# Mutating a nanobody against a helix-turn-helix protein

The target is a helix-turn-helix domain-containing protein from Gammaproteobacteria: MLTSQSTELATLKAEIAAQIAAQLGFNPETPPVNVDDKSAAAVLGVQKSTLSVWRSLGRYNLPYVKIGRSVKYRISDLAEFIANRTASNTGEAN

The starting binder is a nanobody: QVQLVESGGGLVQAEGSLRLSCLVSGDIPPIYILGWYRQAPGKQREFVARITSLGSTLYADSVRGRFTISKDNSKKTLYLQMGSLQPEDTAVYYCRLAHLESYWGQGTQVTVSS

The predicted pose of the binder on its target:
Amino acid sequence: MLTSQSTELATLKAEIAAQIAAQLGFNPETPPVNVDDKSAAAVLGVQKSTLSVWRSLGRYNLPYVKIGRSVKYRISDLAEFIANRTASNTGEAN
Amino acid sequence: QVQLVESGGGLVQAEGSLRLSCLVSGDIPPIYILGWYRQAPGKQREFVARITSLGSTLYADSVRGRFTISKDNSKKTLYLQMGSLQPEDTAVYYCRLAHLESYWGQGTQVTVSS
Repeated sequence: MLTSQSTELATLKAEIAAQIAAQLGFNPETPPVNVDDKSAAAVLGVQKSTLSVWRSLGRYNLPYVKIGRSVKYRISDLAEFIANRTASNTGEAN
Repeated sequence: QVQLVESGGGLVQAEGSLRLSCLVSGDIPPIYILGWYRQAPGKQREFVARITSLGSTLYADSVRGRFTISKDNSKKTLYLQMGSLQPEDTAVYYCRLAHLESYWGQGTQVTVSS
């Protein structure tokens, strides 16, 4: 019973990661590990400048990495971010 | 912003069928999850089914095999086909679009009589 919720969340994360890869034109079976901030913004449906503000303020705990001058986001972290927000709202509209 | 409007609820006899619709309008994000939830009187809202933007589905155990979630992207409409309905399925059914935020419809009443 308790493990079925964590298994469902893990399944949802994997499905969202495949959706991200497909939307960005990658093979969902072998996506890249990282995408640039433009692609991350497109996936999340926000502006690139919004992600920059989130990074600057430390908002929302969305991990990123700097590789030289570039900012990258792991697809798995984007998927987890979306999945956690969809899972956490099951009872809030009461 | 996103608006969701449910329809198709009503009174139905046990073992009957209903199809719920949810019209989605506004600025729909590119990665999203659409779902159906229900709340019976005196109970917490519970998950029924969800469908991802690529069409992958998941069902609560209590409805698996009886309910089918689907969507029509051209009509911006989410559906829930409910079959083999039982009195325990009586609830207000809510449509949800989830992304960074959740958007909910107003709900539609489904009443299953024995």

Numbering runs sequentially along each chain, with no antibody scheme. The site is mostly helical. The binder's CDR1 and CDR2 loops meet the target's Leu12 to Gln23 stretch, while CDR3 reaches the target's Leu44 and Phe81 to Asn89. All structures and binding changes here come from computation, not from the lab.

Each variant is made from the running best and compared with it.

## Variant 1

Problem: Is predicted binding lower or higher after L54A/H99F?

Solution: Lower. The binder's Leu54 (CDR2) rests on target Gln19, and its His99 (CDR3) hydrogen-bonds to the backbone of target Leu44. Phenylalanine cannot make that bond, which may matter, but the variant has no reliable pose to inspect.

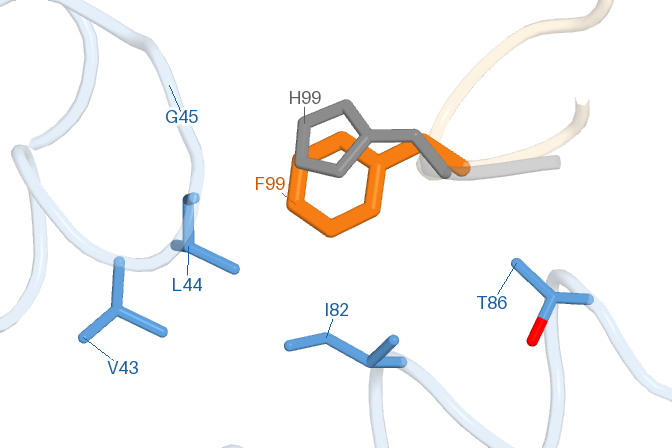
H99F near target Val43, Leu44 and Gly45, with the old side chain gray, the new one orange and target residues blue. Throughout, dashed lines are the polar contacts of just the one model drawn; the text counts only contacts that most of the models share.

## Variant 2

Problem: Would I33Y/R96F be expected to bind less well than the running best?

Solution: Yes, less well. The binder's Ile33 (CDR1) touches target Leu12 and Thr86, and its Arg96 (CDR3) hydrogen-bonds to the Thr86 backbone. The new placement is uncertain; two aromatic rings may crowd this spot while giving up arginine's bond.

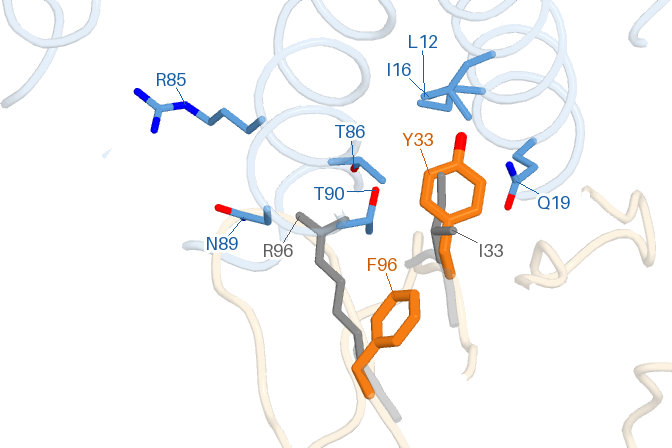
I33Y/R96F near target Leu12, Thr86 and Asn89.

## Variant 3

Problem: Is predicted binding preserved, improved, or reduced following P30R/R96A?

Solution: Reduced. The binder's Pro30 (CDR1) lies against target Gln23 and Gly45, where arginine may be too bulky. Alanine at 96 cannot reach the target backbone as arginine does. No convincing complex emerges, and either mutation could be responsible.

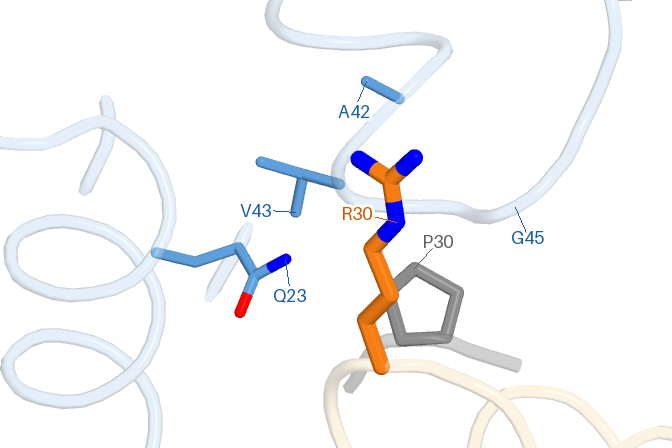
P30R near target Gln23 and Gly45.

## Variant 4

Problem: Real talk, is S53N/H99F bad news for predicted binding?

Solution: Yes, it suffers. The binder's Ser53 (CDR2) hydrogen-bonds to target Gln19 through both backbone and side chain, a geometry asparagine may not match. The pose is unresolved, and H99F's second appearance in a loss casts suspicion on it.

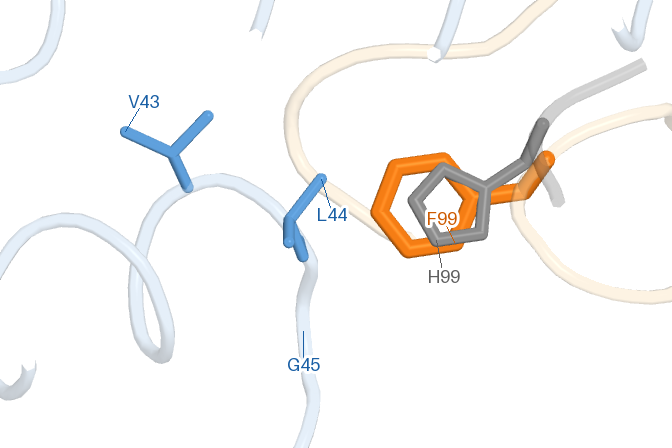
H99F near target Val43, Leu44 and Gly45.

## Variant 5

Problem: Is modelled binding lower or higher after S56K/H99K?

Solution: Lower. The binder's Ser56 (CDR2) hydrogen-bonds to target Glu15. Lysine might pair with that acid, but no dependable pose shows it. At 99, a flexible lysine may replace histidine's compact ring poorly.

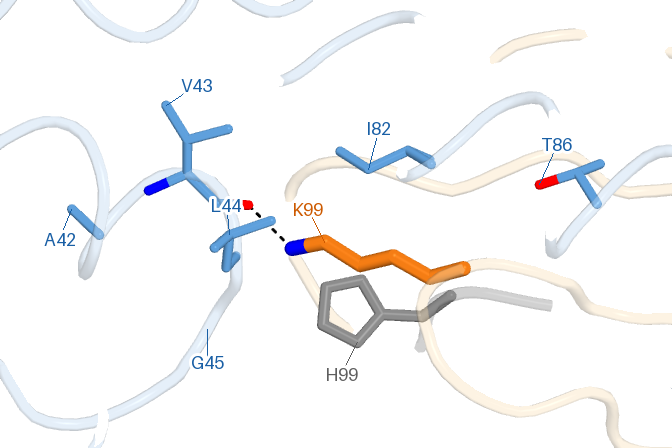
H99K near target Val43, Leu44 and Thr86.

## Variant 6

Problem: Would I31Q/L100Y be predicted to bind less well than the running best?

Solution: Yes, less well. The binder's Ile31 (CDR1) nestles among target Gln19, Ile20, Gln23 and Val43, and its Leu100 (CDR3) meets target Phe81 and Arg85. The new contacts are unknown, but both mutations add polarity where greasy side chains probably fit better.

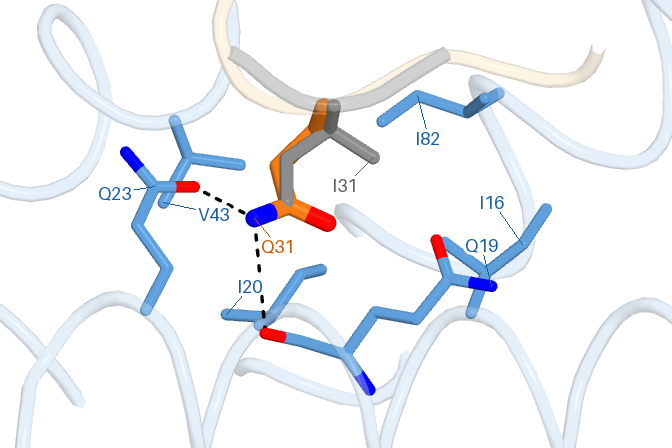
I31Q near target Gln19, Ile20, Gln23 and Val43.

## Variant 7

Problem: Is computed binding preserved, improved, or reduced following I31T/S53Y?

Solution: Reduced. Threonine keeps the branching of the binder's Ile31 but offers target Ile20 and Val43 less hydrophobic surface. Tyrosine may be too large to copy serine's bonds to target Gln19. Both are guesses, since the pose is uncertain.

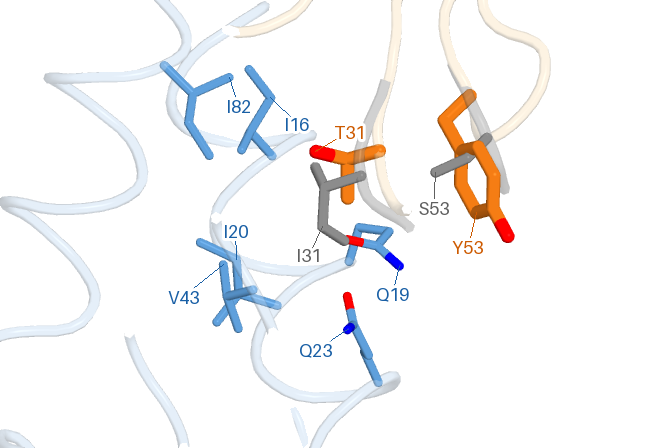
I31T/S53Y near target Gln19, Ile20 and Val43.

## Variant 8

Problem: Real talk, is T52S/H99R bad news for modelled binding?

Solution: Yes, it suffers. The binder's Thr52 (CDR2), which touches target Gln19, loses only a methyl group. Arginine at 99 can donate hydrogen bonds but may be too long for histidine's place beside target Leu44. No trustworthy pose settles this.

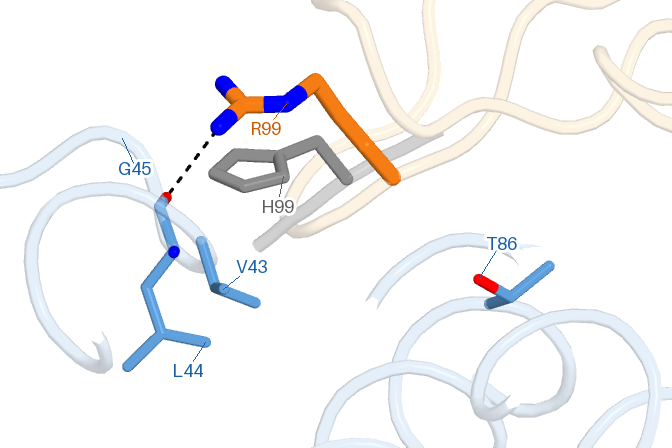
H99R near target Leu44 and Gly45.

## Variant 9

Problem: Is predicted binding lower or higher after P30A/L100P?

Solution: Lower. Alanine at 30 loosens CDR1, while proline at 100 constrains CDR3 and removes leucine's reach toward target Phe81. Either might reshape a loop, and the variant cannot be placed reliably.

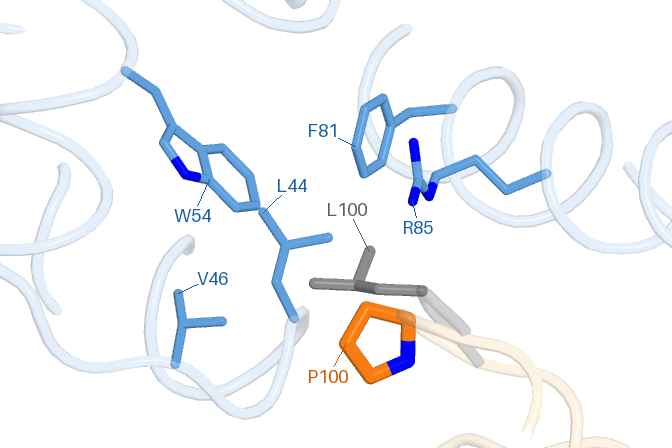
L100P near target Phe81 and Arg85.

## Variant 10

Problem: Would S56D/L58M be expected to bind less well than the running best?

Solution: No, it is predicted to bind better, and becomes the running best. The binder's Asp56 trades serine's hydrogen bond for contact with target Glu15, despite their like charges. Its Met58 (CDR2) grazes target Glu8, as leucine does, and now Thr11 too.

These contacts do not explain the gain, though shifts elsewhere may contribute. The binder's Ile31 reaches target Ile82, its Thr52 reaches Glu15, and its Pro30 exchanges Gly45 for Val43. Its Ser102 loses a hydrogen bond to target Asn89.

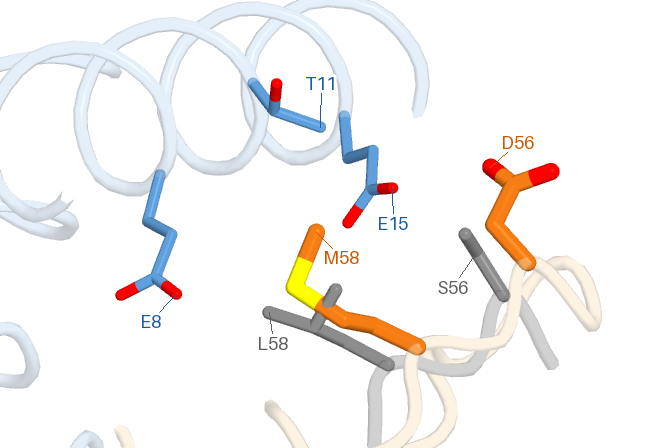
S56D/L58M near target Glu8, Thr11 and Glu15.

## Variant 11

Problem: Is predicted binding preserved, improved, or reduced following P30Q/L54A?

Solution: Greatly reduced. In the running best, the binder's Pro30 touches target Gln23 and Val43, and its Leu54 covers target Ala18, Gln19 and Ala22. Glutamine may be too long at 30, but without a credible pose the two effects cannot be separated.

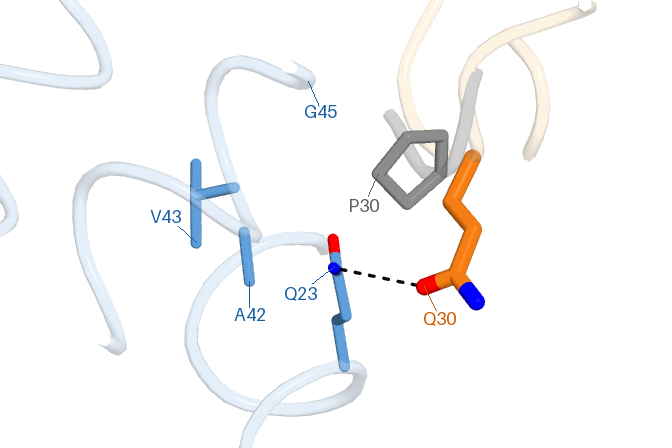
P30Q near target Gln23 and Val43.

## Variant 12

Problem: Real talk, is I33V/L54A bad news for predicted binding?

Solution: No, good news: it rises sharply, and this becomes the running best. The binder's Val33 touches target Thr86, whereas isoleucine touches Leu12. Its Ala54 keeps only target Gln19, and its Thr52 loses contact with Glu15 and Gln19.

The framework gains a hold: the binder's Tyr37 and Arg45 hydrogen-bond to the backbones of target Ser88 and Gly91, respectively. The smaller side chains may let the nanobody settle differently. L54A also appears in two losses, so its partner mutation evidently matters.

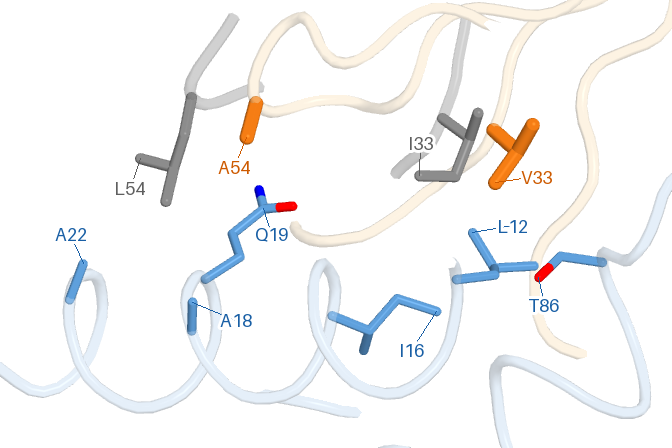
I33V/L54A near target Leu12, Gln19 and Thr86.

## Variant 13

Problem: Is modelled binding lower or higher after P29S/D56N?

Solution: Much lower. The binder's Pro29 (CDR1) has no steady contact, and serine only brushes target Leu44 and Gly45. Asn56 still touches target Glu15, without the charge conflict. However, the binder's Tyr37 loses its bond to target Ser88 and its contacts with Gly91 and Glu92, which may outweigh small gains elsewhere.

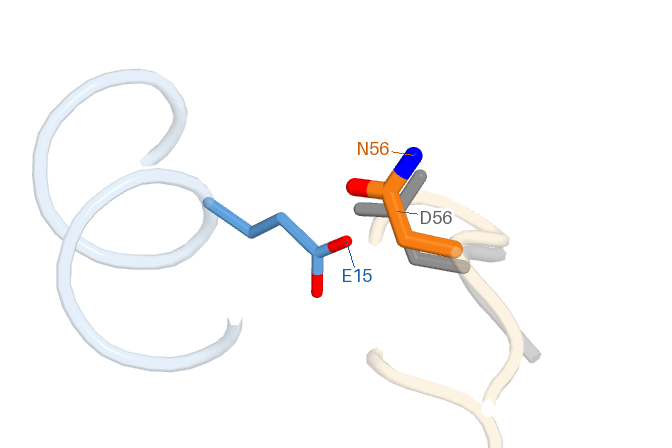
D56N beside target Glu15.

## Variant 14

Problem: Would A54K/R96I be predicted to bind less well than the running best?

Solution: Yes, far less well. The binder's Arg96 now hydrogen-bonds to target Thr90 and the Ala87 backbone, which isoleucine's side chain cannot do. Lysine also adds bulk and charge beside target Gln19. The pose is unclear, but every replacement of Arg96 accompanies a loss.

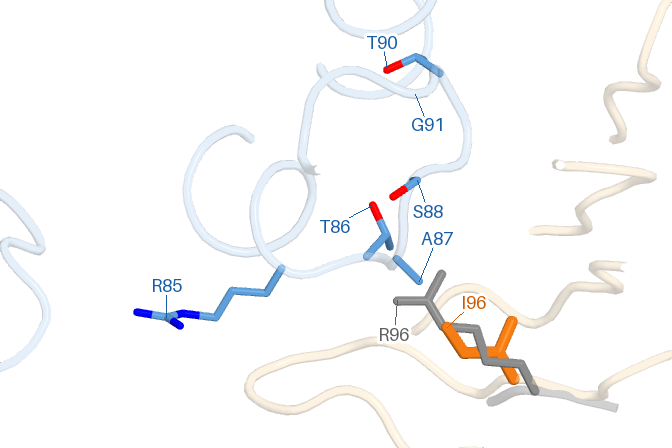
R96I near target Ala87 and Thr90.

## Variant 15

Problem: Is computed binding preserved, improved, or reduced following D56E/H99E?

Solution: Greatly reduced. Glutamate at 56 may push negative charge closer to target Glu15. At 99, a carboxylate cannot donate a hydrogen bond to target Leu44's backbone as histidine can. No reliable pose confirms either idea.

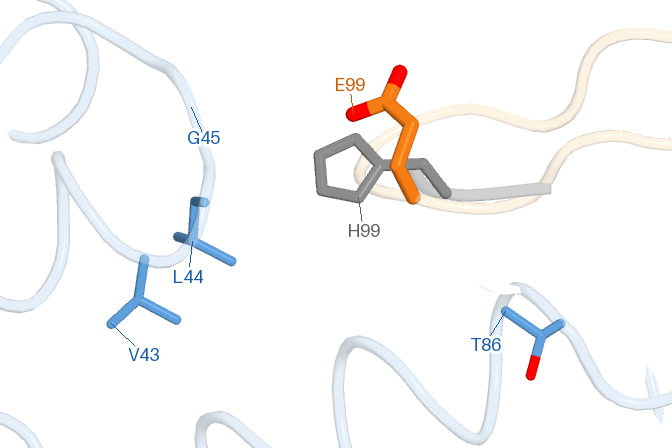
H99E near target Leu44 and Gly45.

## Variant 16

Problem: Real talk, is P30S/M58L bad news for predicted binding?

Solution: No, it's neutral news, and the running best stays. The binder's Ser30 hydrogen-bonds to target Gln23, as proline does through its backbone, and Leu58 touches target Glu8 like methionine. The binder's Ile31 exchanges target Gln23 for Ile16, and its Arg50 (CDR2) loses a salt bridge to target Glu15. Both mutations seem tolerated, though their effects could cancel.

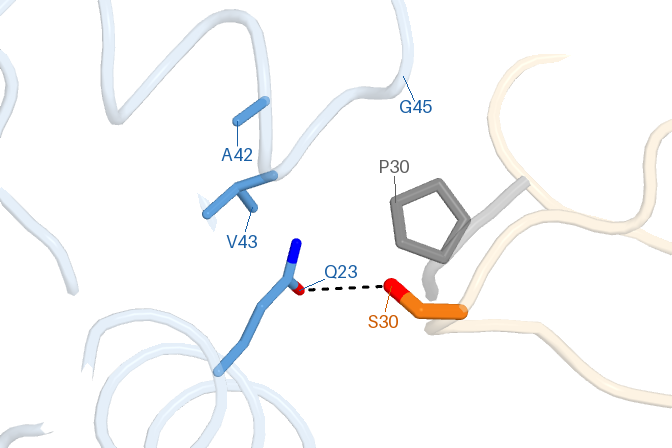
P30S near target Gln23 and Gly45.

## Variant 17

Problem: Is predicted binding lower or higher after I31S/R50F?

Solution: Much lower. Serine probably underfills the space the binder's Ile31 occupies against target Ile20 and Ile82. Phenylalanine at 50 cannot form arginine's salt bridge with target Glu15. The variant has no dependable pose of its own.

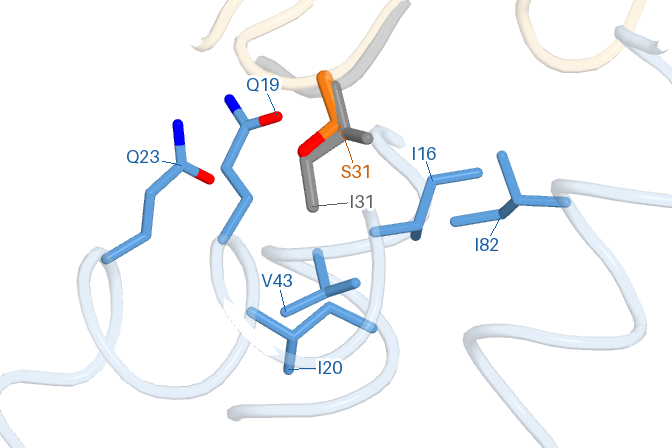
I31S, laid onto the earlier design's pose, near target Ile20, Gln23 and Ile82.

## Variant 18

Problem: Would V33D/D56G be expected to bind less well than the running best?

Solution: Yes, far less well. Aspartate may bury a charge where the binder's Val33 meets target Thr86. Glycine removes the side chain touching target Glu15 and may loosen CDR2. The resulting placement is uncertain.

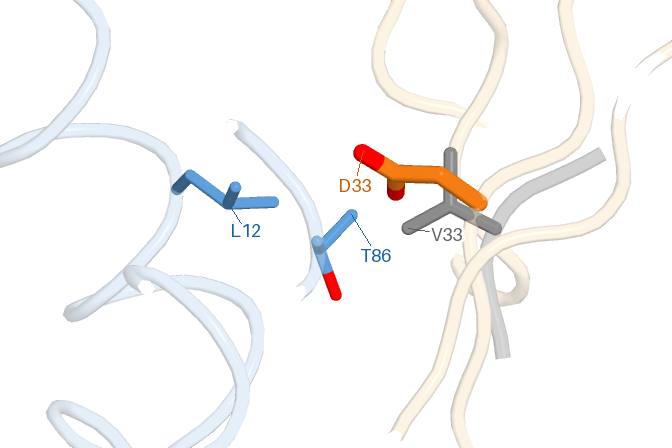
V33D near target Leu12 and Thr86.

## Variant 19

Problem: Is modelled binding preserved, improved, or reduced following R50W/S53D?

Solution: Greatly reduced. Tryptophan removes the binder's positive partner for target Glu15, while aspartate replaces the serine bonded to target Gln19. No convincing pose results; CDR2 may now be too negative to face Glu15.

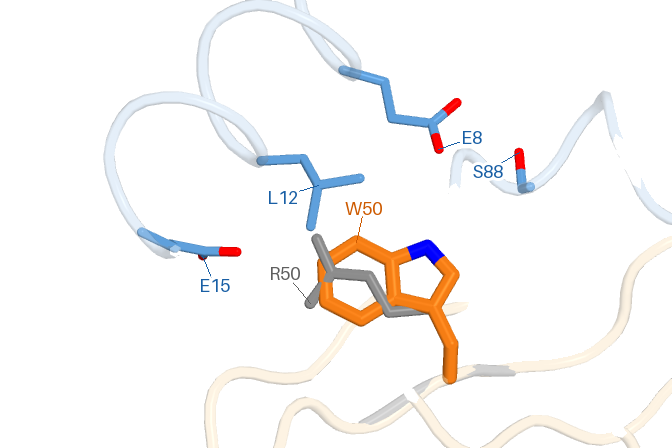
R50W, laid onto the earlier design's pose, near target Leu12 and Glu15.

## The overall best

The overall best is variant 12, carrying I33V/L54A/S56D/L58M. It has a confidently modelled interface and is predicted to bind far better than the start.

Its sequence: QVQLVESGGGLVQAEGSLRLSCLVSGDIPPIYVLGWYRQAPGKQREFVARITSAGDTMYADSVRGRFTISKDNSKKTLYLQMGSLQPEDTAVYYCRLAHLESYWGQGTQVTVSS

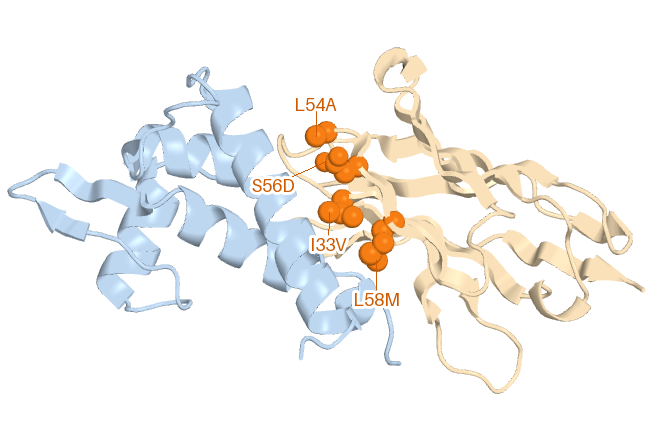
The final complex, with the target pale blue, the binder pale orange and side chains that differ from the start as orange spheres.

## What this target wants from a binder

Every variant changes two positions, so single-residue preferences are inferences.

The predictions favor hydrophobic binder residues on the greasy patches: Ile31 against target Ile20 and Ile82, Leu100 against Phe81, and a compact Val33 against Thr86. Alanine at 54 does well alongside that valine.

They also favor hydrogen bonds from the binder's His99 to target Leu44, Arg96 to Ala87 and Thr90, and Ser53 to Gln19. The framework's Tyr37, Arg45, Phe47 and Trp104 hold the target's Ser88 to Glu92 stretch. Facing target Glu15, the favored pair is Arg50 and Asp56, although the salt bridge can lapse and the acid's role is unexplained.

Binder position 30 appears to accept proline or serine, and 58 methionine or leucine. The predictions argue against polar residues at 31, bulk or charge at 33, long side chains at 30, aromatics at 50, and replacing Arg96 or His99.